The starting design is a nanobody with no settled placement on its target, the pre-rRNA-processing protein TSR2 homolog from Schistosomatidae.

Target sequence: MDLFNLYTKKILDSWTALRLGLNQESGGPNTQQKVGLLYEHLPQVILKSKHEDEISDFLEDYLDDELNIICEDNSHEEVARLIYEGLLLFRNKNTHELQDKIDKLTTGCNLNQCLPQDQTTDADDLTCSESDSGSEEDIDME

Starting nanobody: QVQLQESGGGLVQPGGSLRLSCAASGTFRFSMIVGWYRQAPGKERELVASIIRNGITKYAESVEGRFTISRDNVKNTLYLQMNSLKPEDTAMYYCRDRVSNSWGQGTQVTVSS

All structures and binding effects here are computed predictions and should not be taken as experimental findings. Residues are numbered sequentially along each chain, without an antibody numbering scheme. Each step edits the working design, the best one so far.

The first step, I56K in the binder's CDR2 loop, comes out behind in the prediction. A branched hydrocarbon gives way to a flexible, positive side chain, but neither version has a dependable placement, so contacts cannot explain the loss. I56 stays.

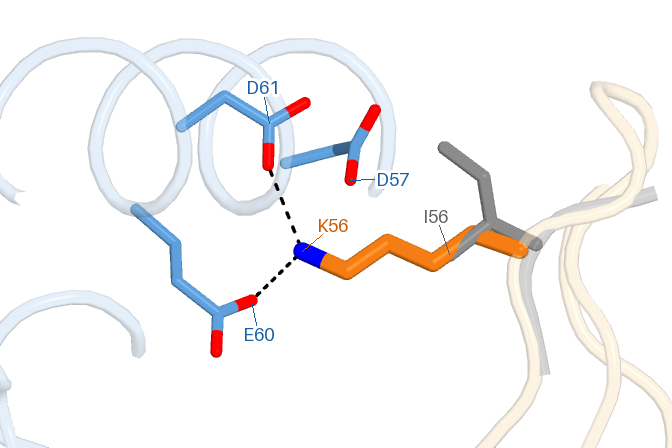
I56K near target D57, E60 and D61, with the old binder laid onto the new pose; the old side chain is gray, the new one orange and target residues blue. The close-ups each come from a single predicted structure, whose polar contacts are dashed; the text goes by what most predictions agree on, which may be fewer bonds.

F28Y, in CDR1, is predicted to stabilize the complex greatly and enters the working design. The edit adds one hydroxyl to an aromatic ring. The nanobody now has a defined placement, yet Y28 makes no consistent contact with the target. The benefit may be indirect, perhaps through the shape of the loop.

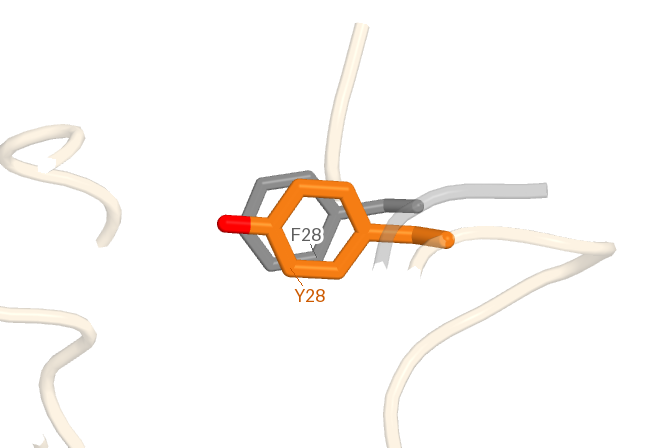
F28Y, with no target residue close enough to be drawn.

S31T, also in CDR1, is inferior by the score and is dropped. Serine only grazes target E66, and threonine, with its extra methyl, does the same. The contacts leave this result unexplained.

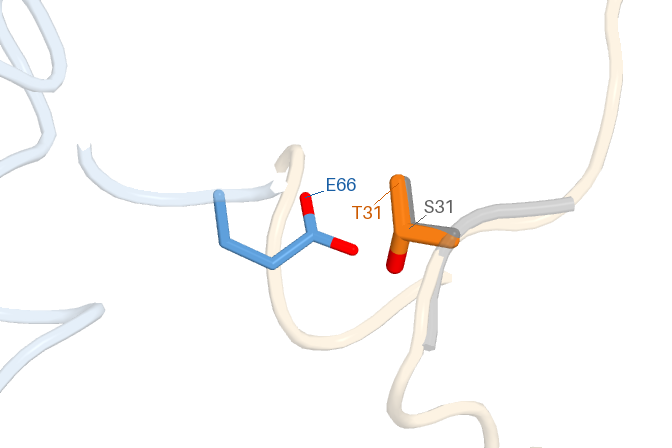
S31T beside target E66.

Next door, M32K is predicted to destabilize the complex severely. The binder's methionine lies against target F58, D61, Y62 and E66, and its backbone hydrogen-bonds to E66. Lysine might seem suited to the acids, but the design loses its reliable placement. The aromatic rings probably need an uncharged partner, and M32 remains.

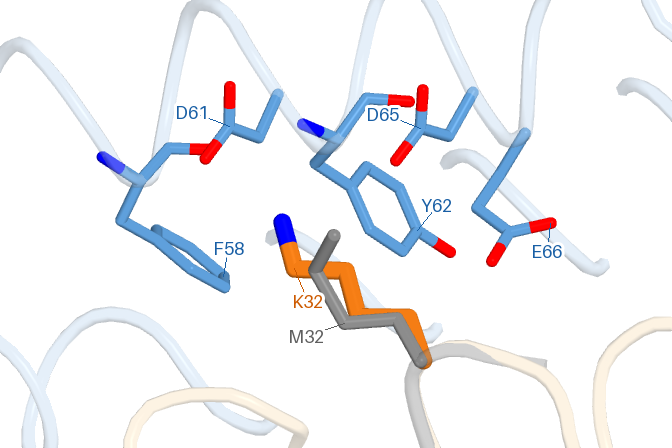
M32K laid onto the earlier design's pose, among target F58, D61, Y62, D65 and E66.

Back in CDR2, I56G falls far behind in the prediction. In the working design, isoleucine rests on target Q44, V45 and K48. Glycine has no side chain to cover this patch and also loosens the backbone. Either effect could explain why the placement becomes uncertain, and the edit is discarded.

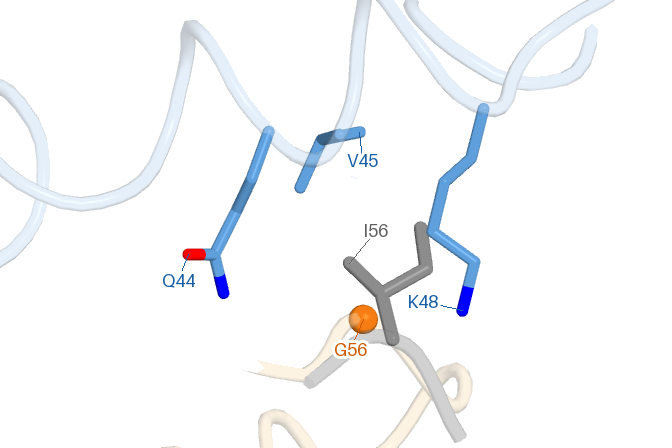
I56G facing target Q44, V45 and K48.

M32R is far inferior by the score and is also set aside. As with lysine, methionine's packing against target F58, D61, Y62 and E66 gives way to an unresolved placement. The two results suggest that nearby acids are not reason enough to put a positive charge against an aromatic surface.

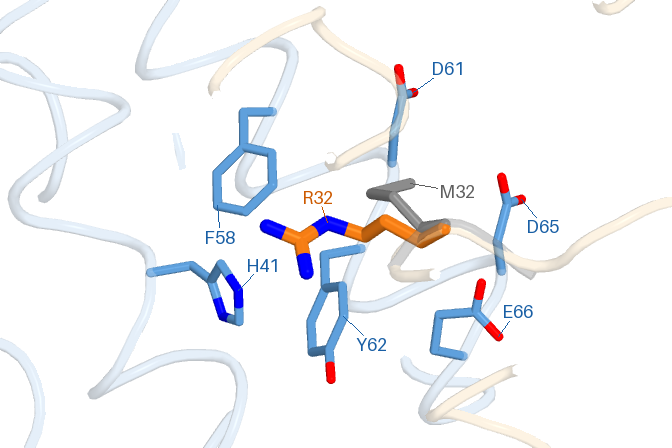
M32R laid onto the earlier design's pose, near target H41, F58, D61, Y62, D65 and E66.

The CDR1 edit I33K is predicted to destabilize the complex sharply. Isoleucine sits against target H41 and Y62, whereas lysine forms salt bridges with target D61, D64 and D65 in a different binding pose. Exposed charge pairs compete with water, and these apparently cannot repay the loss of the original fit. The working design keeps I33.

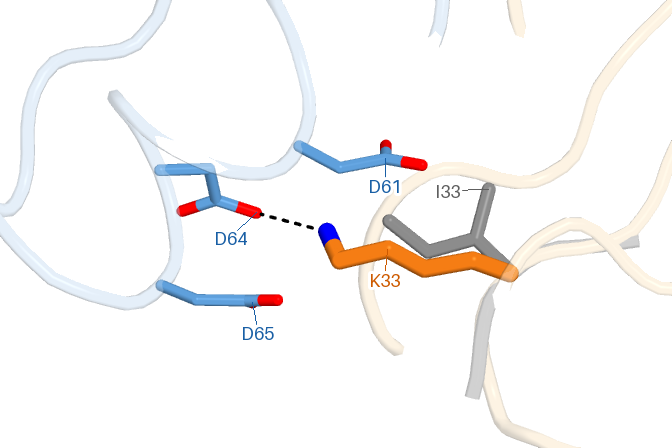
I33K with target D61, D64 and D65, the old binder laid onto the new pose.

With N54T in CDR2, the design comes out far behind in the prediction. Asparagine just brushes target F58, and threonine has no lasting contact. So faint a touch hardly accounts for the loss. Asparagine can adopt backbone angles that threonine disfavors, so loop shape may be the cause. N54 is retained.

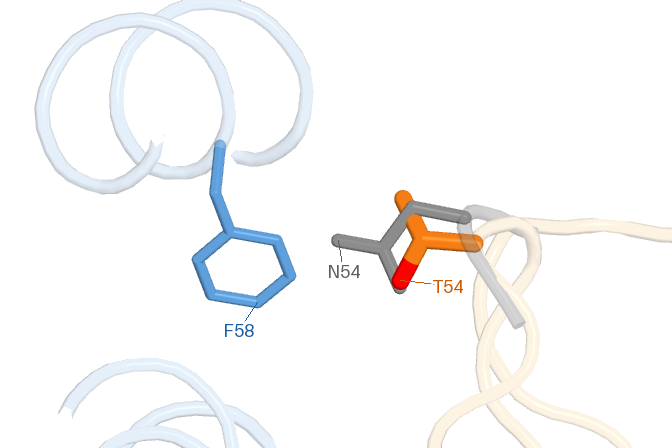
N54T near target F58.

V99T, in CDR3, is superior by the score and is carried forward. Valine packs against target K34 and E66; threonine keeps both and adds L37. Elsewhere, binder N101 gains contact with target Q33, while binder R53 loses its salt bridge to target E66. Threonine has nearly valine's shape, with a hydroxyl replacing one methyl, which plausibly suits a spot bordered by charged residues.

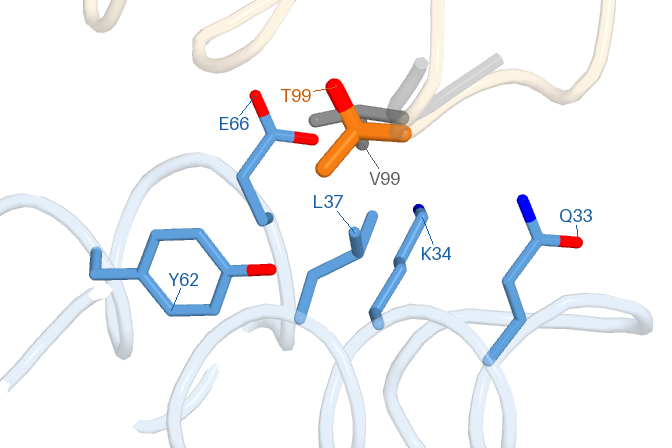
V99T among target Q33, K34, L37, Y62 and E66.

I56V leaves the score essentially level. Valine is one carbon smaller than isoleucine but still reaches target Q44, V45 and K48, so that carbon seems dispensable. With nothing gained, the working design keeps I56.

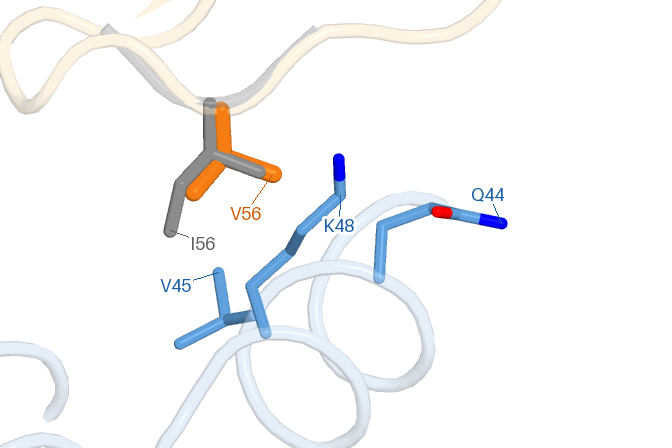
I56V against target Q44, V45 and K48.

I56L proves far inferior by the score and is rejected. Leucine holds target V45 and K48 but lets go of Q44. Binder M32 also loses its packing on target D65, and binder S50 its packing on target H41, although the salt bridge from binder R53 to target E66 returns. Isoleucine and valine branch at the first side-chain carbon, and leucine one carbon further out. This patch therefore seems to select for shape as well as greasiness.

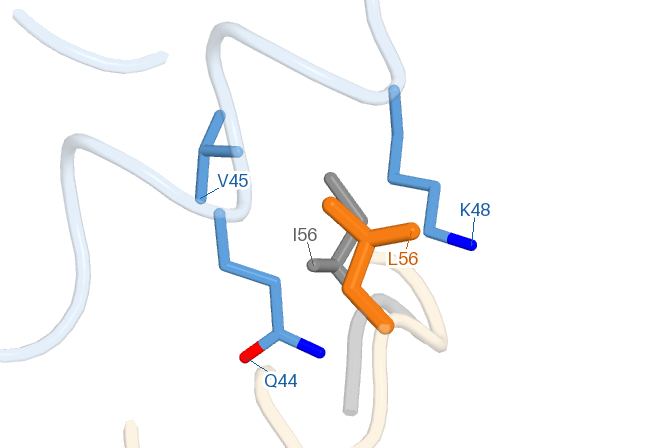
I56L against target Q44, V45 and K48.

In CDR3, R98Y is predicted to destabilize the complex greatly. Arginine packs on target L37, forms a salt bridge with E40, and hydrogen-bonds to H41 and, through a backbone bond, Q33. Tyrosine keeps only packing, on L37 and H41. Binder T99 loses target L37, and new contacts from binder M32 to target F58 and binder T57 to target Q44 and K48 do not compensate. The rigid ring may fit poorly here, and the edit is not kept.

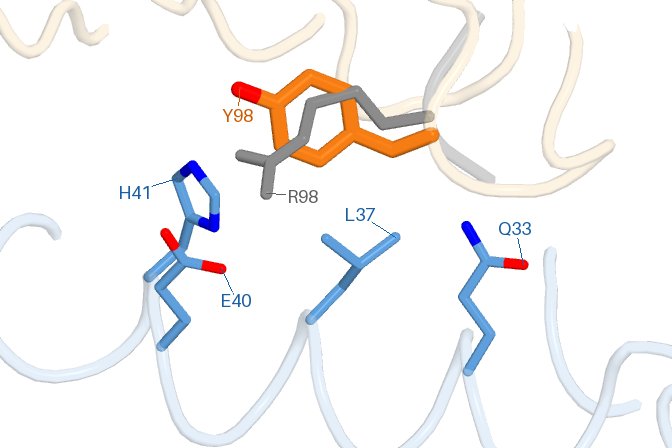
R98Y with target Q33, L37, E40 and H41.

N54A lands far behind in the prediction and is dropped. Asparagine's light touch on target F58 is replaced by doubt about the whole placement. Since both alanine and threonine cost so much, N54 probably has a structural role in CDR2 that its contacts do not reveal.

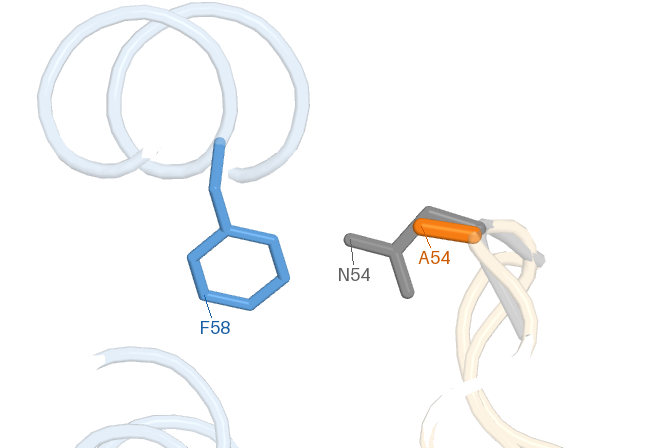
N54A near target F58.

I33S is far inferior by the score, so isoleucine stays. I33 now packs on target L37, H41 and Y62, while serine reaches only H41, albeit with a hydrogen bond. Binder M32 loses target D61 and D65, and binder S50 loses its hydrogen bond to target H41, though binder R53 regains target E66. Together with the lysine result, this suggests that position 33 needs hydrophobic bulk.

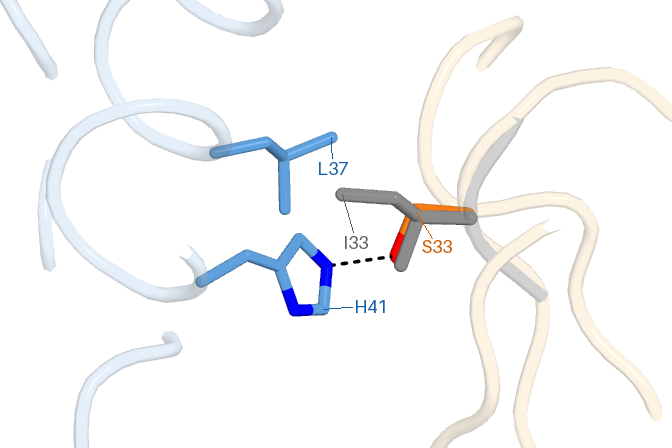
I33S with target L37 and H41, the old binder laid onto the new pose.

R98M is predicted to stabilize the complex and joins the working design. Methionine gives up arginine's salt bridge to target E40 and hydrogen bond to H41, but keeps the packing on L37 and the backbone hydrogen bond to Q33. Those lost polar contacts are thus unlikely to explain tyrosine's result on their own. A slender, flexible chain that preserves the Q33 bond seems to matter more, and a neutral one may be easier to bury beside L37.

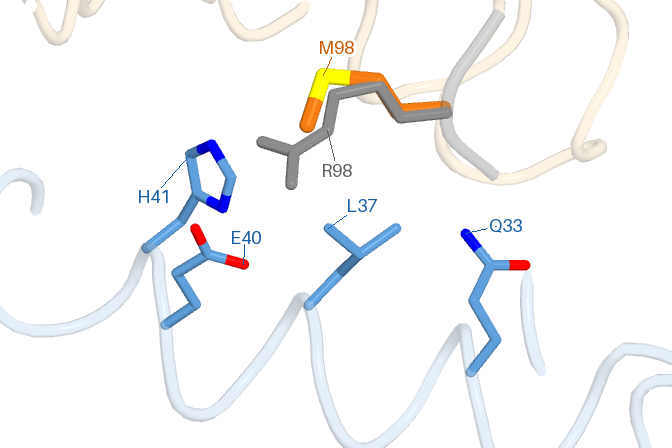
R98M with target Q33, L37, E40 and H41.

The best design overall carries F28Y, R98M and V99T. It comes out far ahead of the start in the prediction, with a confidently modelled interface.

Final nanobody: QVQLQESGGGLVQPGGSLRLSCAASGTYRFSMIVGWYRQAPGKERELVASIIRNGITKYAESVEGRFTISRDNVKNTLYLQMNSLKPEDTAMYYCRDMTSNSWGQGTQVTVSS

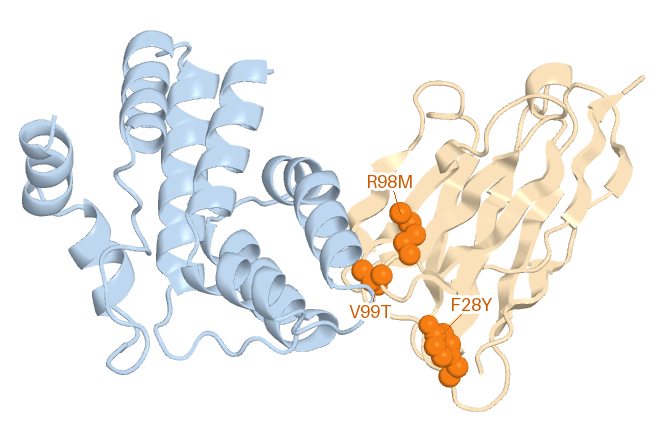
The whole final complex, with the target pale blue, the binder pale orange and side chains that differ from the start as orange spheres.

Against this largely helical site, the predictions favor hydrophobic packing edged with polar contacts. Binder M32 covers target D61, Y62, D65 and E66, I33 meets target H41 and Y62, and position 56 suits isoleucine or valine against target Q44, V45 and K48. In CDR3, flexible, neutral M98 and small, polar T99 share target L37. Y28, S31 and N54 are preferred despite little direct contact.

Several binder residues contribute without having been varied. S50 hydrogen-bonds to target H41, I52 packs on H41 and F58, R53 pairs with D65, K58 pairs with E40, and S100 and N101 reach N30 and Q33.

The predictions argue against positive charges at binder positions 32 and 33, a small polar residue at 33, glycine or leucine at 56, and tyrosine at 98. On this target, they favor preserving a close fit over adding salt bridges.